# Tuning a nanobody against a pterin-4-alpha-carbinolamine dehydratase

The target is a putative pterin-4-alpha-carbinolamine dehydratase from Chloroflexota, possibly a single domain of the full protein. The binding site spans a set of strands and the neighboring loops and helices. The binder is a nanobody of 121 residues.

Target sequence: MKELLYKSEIEAALADLHGWHYMKGCIVKTVKTEGFLKAISFVNSVAKLSEDQSHHPQISINFSKVSLCVTTHDAGGITKKDIELARKIDHIKC

Starting nanobody: EVQLVESGGGTVQPGGSLRLSCEVSGTTISDNFVGWDRQAPGKQRELVATINRRGRINYADSVKGRFAISRDKDKNTVYLEMNNLKPEDTAVYYCDVVYFNRLLGEYEESWGQGTQVTVSS

Predicted starting complex, target first:
Amino acid sequence: MKELLYKSEIEAALADLHGWHYMKGCIVKTVKTEGFLKAISFVNSVAKLSEDQSHHPQISINFSKVSLCVTTHDAGGITKKDIELARKIDHIKC
Amino acid sequence: EVQLVESGGGTVQPGGSLRLSCEVSGTTISDNFVGWDRQAPGKQRELVATINRRGRINYADSVKGRFAISRDKDKNTVYLEMNNLKPEDTAVYYCDVVYFNRLLGEYEESWGQGTQVTVSS
Repeated sequence: MKELLYKSEIEAALADLHGWHYMKGCIVKTVKTEGFLKAISFVNSVAKLSEDQSHHPQISINFSKVSLCVTTHDAGGITKKDIELARKIDHIKC
Repeated sequence: EVQLVESGGGTVQPGGSLRLSCEVSGTTISDNFVGWDRQAPGKQRELVATINRRGRINYADSVKGRFAISRDKDKNTVYLEMNNLKPEDTAVYYCDVVYFNRLLGEYEESWGQGTQVTVSS
């Protein structure tokens, strides 16, 4: 069973990322932007990456704040796909 | 506010069984990630079992085939049936939930106070 990552593997991978936290079942990040239009621009960039990876986060927008929850639902936990998407999201300028 | 209350712990002999319950208030368990962790004295907290939003269940390798997680949406309650208990299963068991806090605009994780399970010979 190599699809699901153990907690220690997840935490090691997140140590190289910015602002991602492991919570049971998903990895989460909240991004505060400079305003609503910047938040939407950030979300559009996330959407493009998600389509390119065929892997989509749960996205919530509260004015200038964007919250992301990334998980692999069919696996029931965190896989390398979740880490890869989170890493690419970290390269988005906001 | 989200609250979780665990119950059903106790002391049993090796090979015994227990059923843990976790009543959740302040959020709906069927919309969230729920599960059980445990922590033995002097050890790190470890995952035991989870149910995700789609109902996919996962177990730690050490409990597969012996433990069963389930939920009752009408009672907003998560269960852990523990069979063929071993001394290594001795720990405080915590129910937890990951939910979106609409006031903060962030995901949060909440745990109960825990219930003690002791397996002694």

Residues are numbered sequentially along each chain, without an antibody numbering scheme. All structures and outcomes here come from computational prediction and assessment of the interface, not from experiment.

At the start, the nanobody's CDR3 lies along the target's strands, meeting V28, T30, S60, K65 and S67 through C69. CDR2 reaches target Q58 and the stretch from H73 to G76, while CDR1 covers G25, C26 and T71. Target K24 forms salt bridges with binder D37 and D96. Each variant is built from the current lead, initially this starting design, and compared with it. Every substitution is in the nanobody.

## Y107E

Y107, in CDR3, rests against target V28, Q58, S67, L68 and C69. Y107E exchanges its aromatic ring for a carboxylate.

The variant ranks far lower and is set aside. No reliable binding arrangement emerges for it. Glutamate probably covers too little of this uncharged patch, and burying its charge there would be costly.

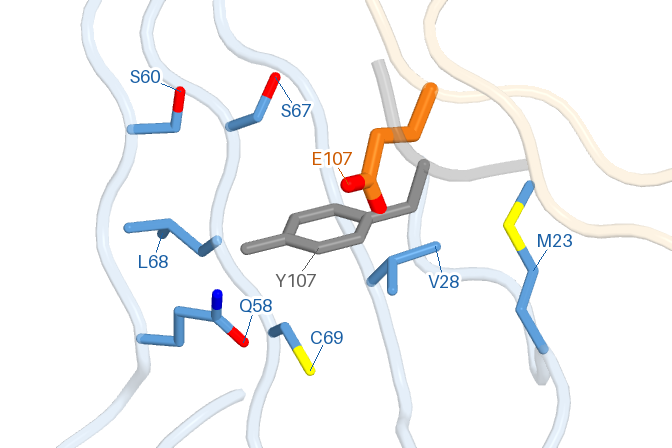
Y107E beside target V28, Q58 and S67 through C69, with the old side chain gray, the new one orange and target residues blue. Here and below, any dashes link polar atoms that lie close in one sampled model; only those that persist from model to model count as bonds in the text.

## V98L and Y107Q

V98L lengthens a CDR3 side chain that contacts target M23 and K24. Y107Q puts a neutral amide in place of the ring over V28 and C69.

This pair is predicted to bind much worse, and the starting design remains the lead. The complex is again too uncertain to interpret. Leucine may crowd its neighbors, but the two failures share the loss of the ring at 107, suggesting that avoiding a charge there is not enough.

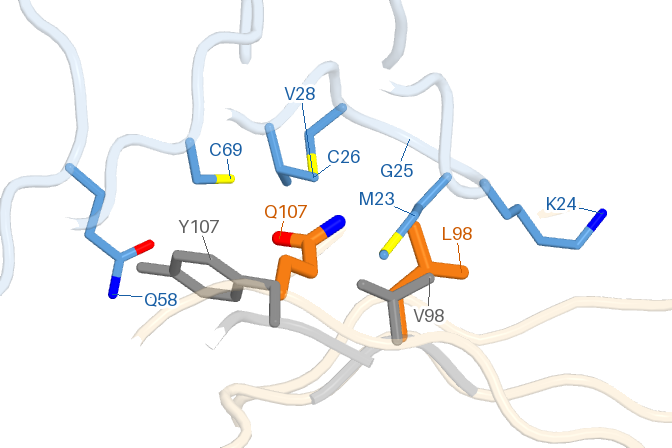
Y107Q and V98L, overlaid on the earlier design's pose, near target M23, K24, V28 and C69.

## F100L

F100, in CDR3, leans on target S60. F100L keeps the position hydrophobic but makes it smaller.

The variant ranks higher and becomes the current lead. Leucine retains the S60 contact, while binder F33 gains contact with target K24 and binder R53 settles against Q58. A less bulky side chain may let the neighboring loops seat more closely.

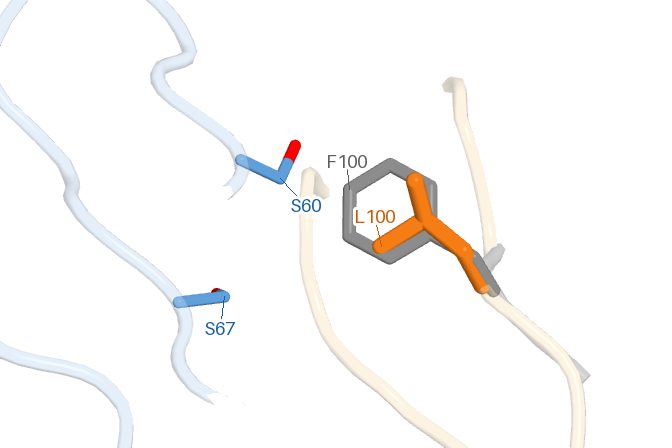
F100L with target S60 and S67.

## L100Q and E108P

L100Q makes the side chain against target S60 polar. E108P introduces proline at a CDR3 position that only grazes target M23.

The ranking falls steeply, so neither is kept. The prediction offers no dependable placement of the nanobody. Position 100 may need a nonpolar group, or proline, which restricts the backbone and cannot donate a hydrogen bond, may distort CDR3.

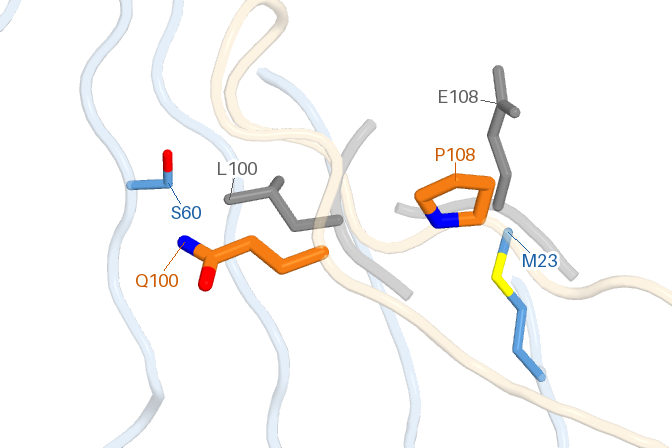
L100Q and E108P, superimposed on the earlier design's pose, with target M23 and S60.

## V34E and N58F

V34E adds a charge at a CDR1 position with no consistent target contact. N58F replaces a CDR2 asparagine that hydrogen-bonds to the backbone of target A75 and G76.

Predicted binding is about the same, and the lead stands. E34 brushes target K24, and F58 trades the hydrogen bonds for contact with target L4. Binder F33 shifts from K24 toward C26, C69 and T71. Nonpolar contact may make up for the lost bonds.

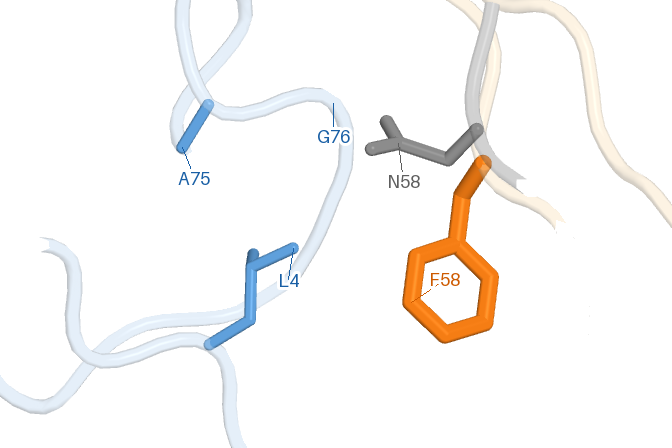
N58F with target L4, A75 and G76.

## R53L and Y107F

R53, in CDR2, lies against target Q58 and hydrogen-bonds to it; R53L removes its polar end. Y107F takes the hydroxyl off the ring covering target V28 and S67 through C69.

The variant ranks level with the lead and is not adopted. L53 contacts target H73 instead, F107 holds the patch and also reaches Q58, and binder W36 loses a backbone hydrogen bond to target K24. The hydroxyl appears dispensable, although a gain at one position could mask a loss at the other.

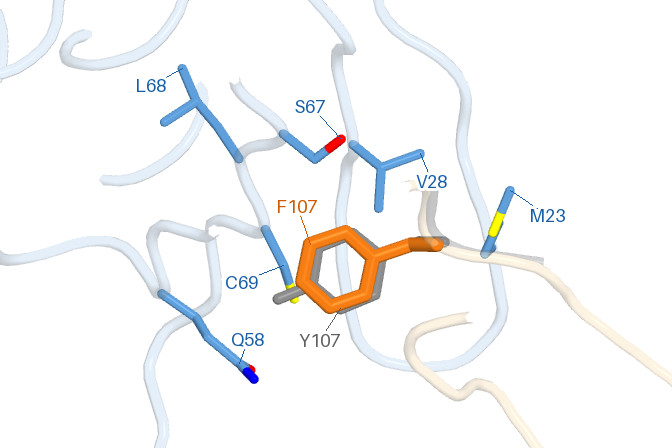
Y107F with target V28, Q58 and S67 through C69.

## F33L and L104G

F33L shrinks the CDR1 side chain that now contacts target K24, G25 and G76. L104G removes the side chain from a CDR3 residue whose backbone hydrogen-bonds to target K65.

Predicted binding worsens, and both are discarded. L33 no longer reaches G76, though G104 keeps the backbone bond. Binder W36 and V98 lose their interactions with target K24, and N58 loses its bond to A75. Either reduced coverage at 33 or glycine's flexibility could explain this general loosening.

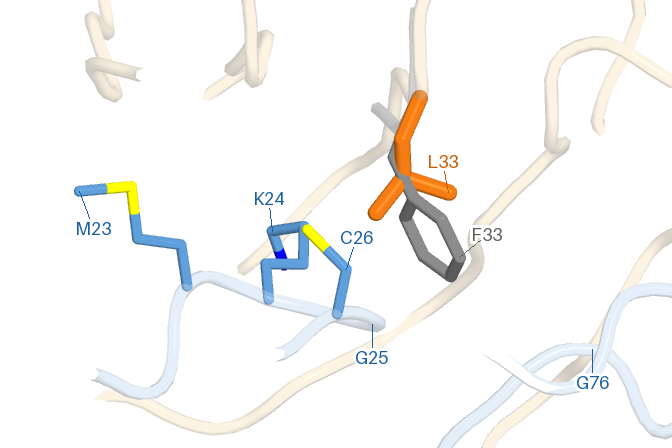
F33L with target K24, G25 and G76.

## R56K and Y107F

R56, in CDR2, hydrogen-bonds to the backbone of target D74 and lies against A75 and G76. R56K keeps its positive charge, while Y107F again removes the hydroxyl from the ring on the target's strands.

This combination ranks higher, and both substitutions enter the lead. K56 gives up the hydrogen bond but runs along D74, A75 and G76. F107 adds contact with Q58, while binder R53 stops resting against that residue. A fully nonpolar ring may suit the patch, but neither substitution can be credited alone.

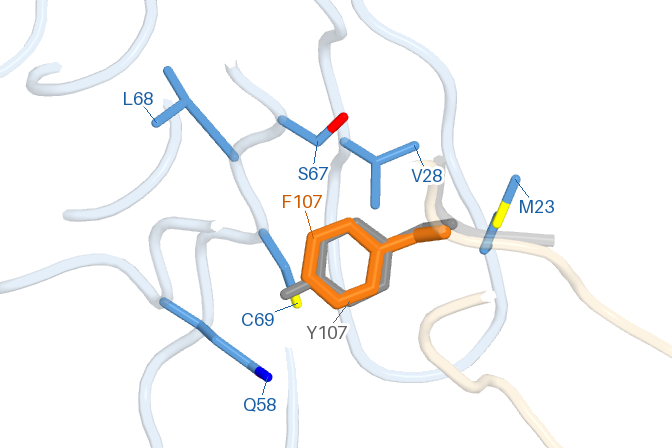
Y107F among target M23, V28, Q58 and C69.

## L104E

L104E places a negative charge on the residue that meets target K65 through its backbone.

The ranking is essentially unchanged, so leucine stays. E104 makes the same backbone bond, without a salt bridge. The side chain seems to contribute little here.

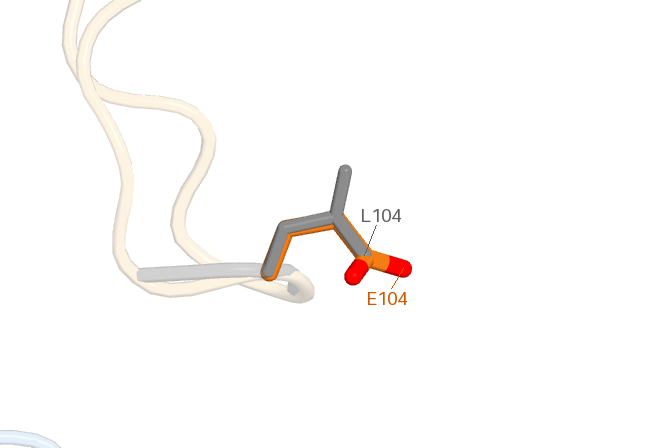
L104E, with no target residue near enough to be drawn.

## K56R and L104R

K56R restores arginine alongside target D74, A75 and G76. L104R puts a positive charge on the backbone partner of target K65.

The variant is predicted to bind about as well as the lead, which is retained. R56 recovers the bond to D74 but loses contact with A75, and R104 preserves the bond to K65. Position 104 apparently accepts either charge, and arginine and lysine seem close to equivalent at 56.

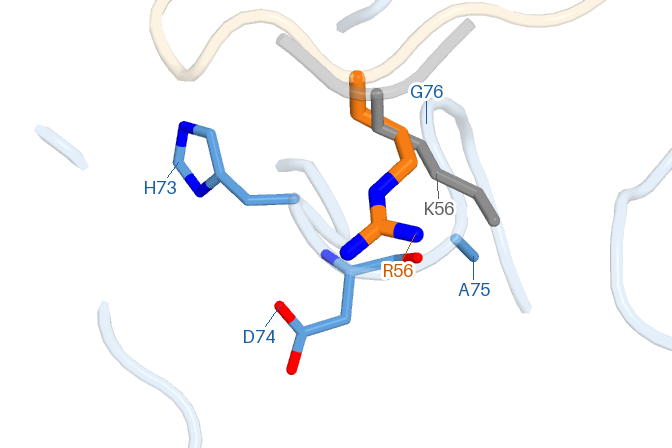
K56R with target H73 through G76.

## F33R

In the current lead, F33 contacts target G25 and T71. F33R substitutes a long, positively charged side chain.

The variant ranks far lower and is dropped. Its position on the target cannot be predicted with confidence. Arginine may be hard to accommodate against this loop, particularly near the positive charge of target K24.

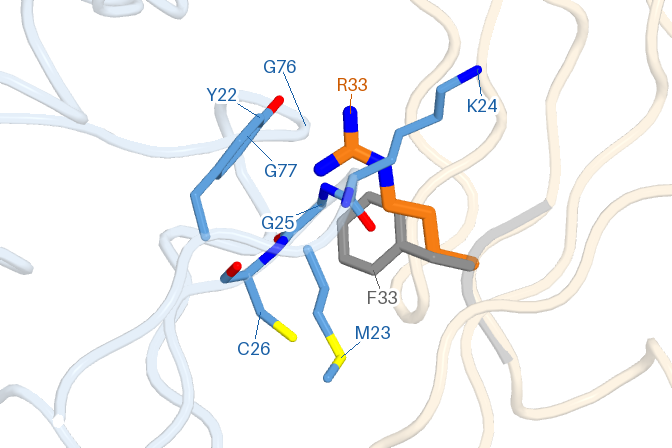
F33R, laid over the earlier design's pose, beside target Y22 through C26.

## K56R and F107W

K56R again changes the residue beside target D74 through G76. F107W enlarges the ring that contacts target V28, Q58 and S67 through C69.

Together they rank lower, leaving the lead unchanged. R56 bonds to the D74 backbone, and W107 stays on the patch but loses L68. Since K56R was tolerated alongside L104R, tryptophan is the likelier cause, perhaps because its larger ring sits less snugly.

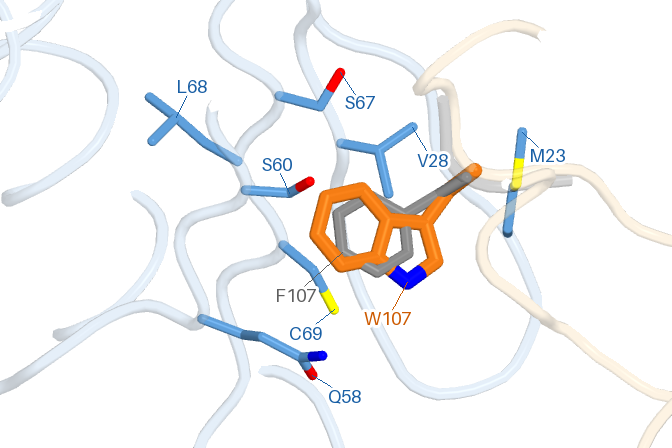
F107W with target V28, Q58 and S67 through C69.

## F33N and L103A

F33N replaces the ring against target G25 and T71 with a small amide. L103A trims a CDR3 side chain that makes only glancing contact with target N62.

The pair is predicted to bind better and becomes the current lead. N33 hydrogen-bonds to the backbone of target K24, while A103 remains marginal to the interface. An amide is well suited to exposed loop backbone, so the new bond is a plausible explanation, though alanine may also contribute.

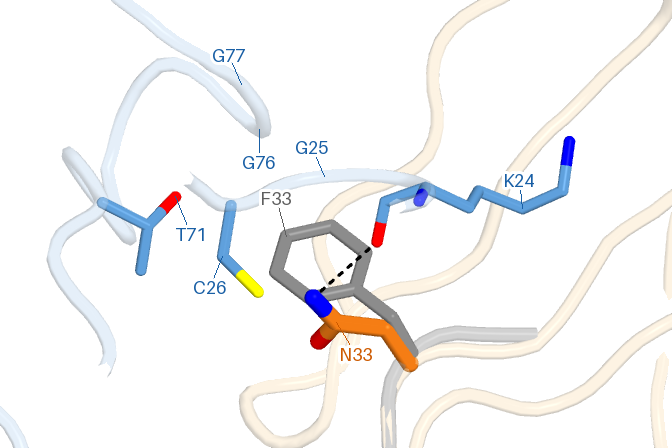
F33N with target K24, G25, C26 and T71.

## N58V and L104E

N58V removes the amide that bonds to the backbone of target A75 and G76. L104E again introduces glutamate at the backbone contact with target K65.

The variant ranks higher, and both are carried forward. V58 nestles against target L4 and G76, E104 keeps its backbone bond, and binder E106 now also lies against K65. L104E alone made little difference in an earlier lead, which points toward valine without proving it responsible. Unlike phenylalanine at 58, this compact side chain reaches L4 while staying in touch with G76.

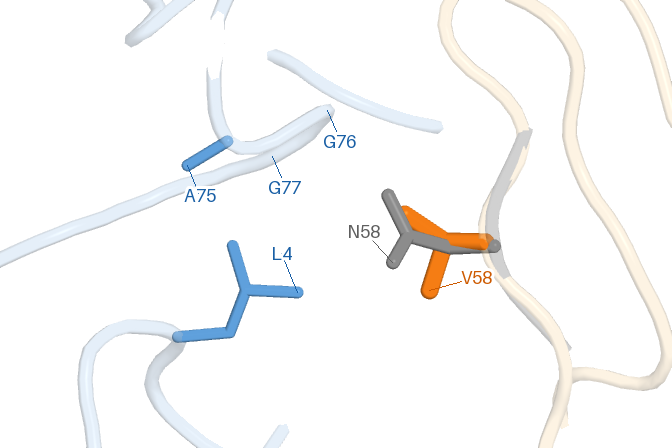
N58V with target L4, A75 and G76.

## R53H and E106D

R53H replaces the hydrogen-bond partner of target Q58. E106D shortens a CDR3 residue that lies against target T30 and K65 and forms a salt bridge with the latter.

Predicted binding is worse, so neither is retained. H53 contacts H73 instead of Q58. D106 keeps the salt bridge and hydrogen-bonds to T30 and S67, but loses glutamate's close packing. That packing may matter more than the added bonds, since a similar shift at 53 was tolerated with leucine, but the two effects cannot be separated.

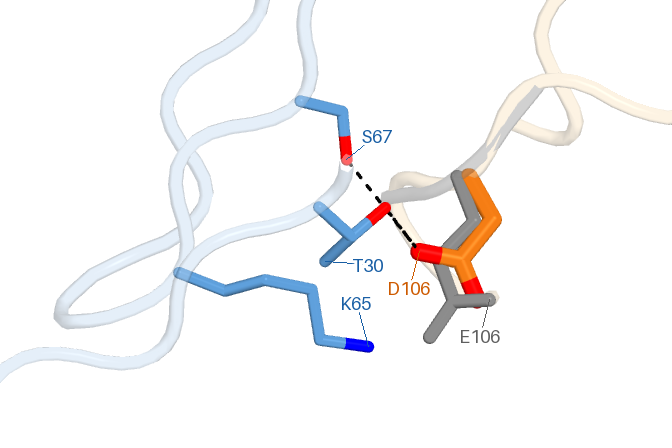
E106D with target T30, K65 and S67.

## R54L

R54, in CDR2, rests against target H73; its initial salt bridge with D74 is absent in the current lead. R54L removes its charge.

The two designs rank about equally, and arginine stays. L54 maintains the contact, and binder R53 gains a hydrogen bond to H73. The charge at 54 appears unnecessary in this setting.

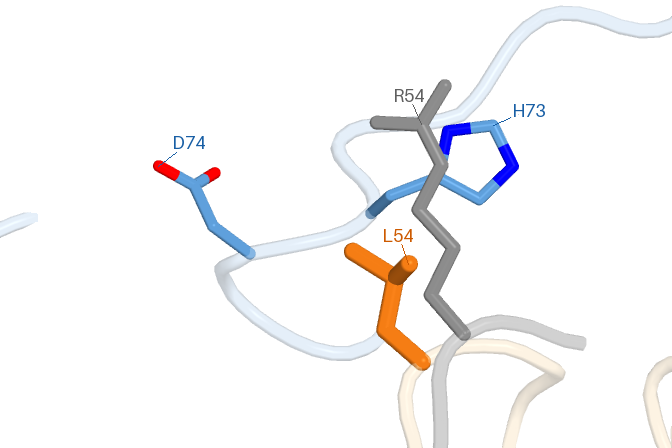
R54L with target H73 and D74.

## N33D and A103S

N33D converts the amide bonded to the backbone of target K24 into a carboxylate. A103S adds a hydroxyl at the fringe of the interface, near target N62.

The variant is predicted to bind far worse and is rejected. D33 loses the hydrogen bond and only skims K24 and G25, while S103 remains peripheral. Aspartate is the likelier cause: it lacks asparagine's hydrogen-bond donor and forms no compensating salt bridge with the lysine.

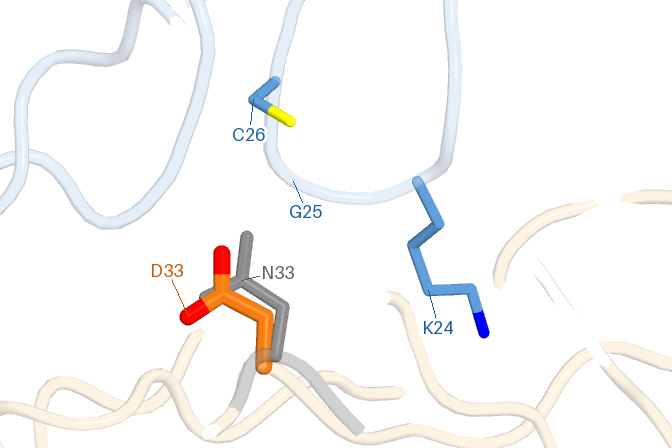
N33D with target K24, G25 and C26.

## The resulting design

The best design overall carries F33N, R56K, N58V, F100L, L103A, L104E and Y107F. It ranks far above the starting nanobody, and its interface is predicted with confidence.

Final nanobody: EVQLVESGGGTVQPGGSLRLSCEVSGTTISDNNVGWDRQAPGKQRELVATINRRGKIVYADSVKGRFAISRDKDKNTVYLEMNNLKPEDTAVYYCDVVYLNRAEGEFEESWGQGTQVTVSS

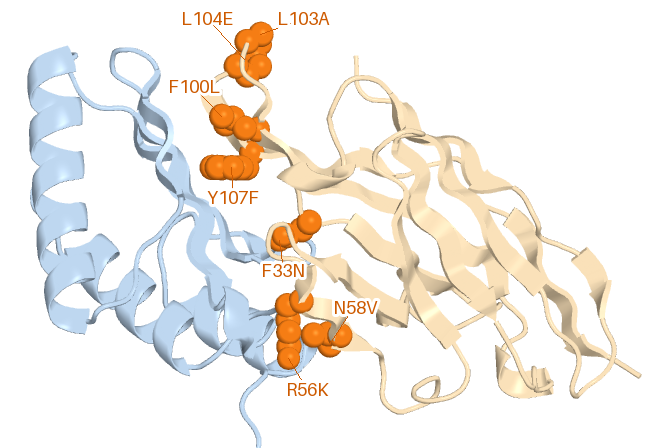
The final complex, with the target pale blue, the nanobody pale orange and side chains that differ from the start shown as orange spheres.

## What the target wants from a binder

On the target's strands, the predictions favor a phenylalanine-sized ring at binder position 107, covering V28, Q58 and S67 through C69, and leucine at 100 against S60. Binder glutamate 106 pairs with target K65, while the backbone of 104 and 105 bonds to K65 and S67.

Around target K24, the favored arrangement combines salt bridges from binder D37 and D96, nonpolar contact from V98, and a neutral asparagine at 33 bonded to the target backbone. In CDR2, it places valine at 58 against target L4 and G76, and lysine or arginine at 56 along D74 through G76. Positions 54 and 104 are more permissive.

The predictions argue against glutamate, glutamine or tryptophan at 107 and against either charge at 33. Glutamine at 100, glycine at 104, aspartate at 106 and proline at 108 also warrant caution, although each appeared only alongside another substitution.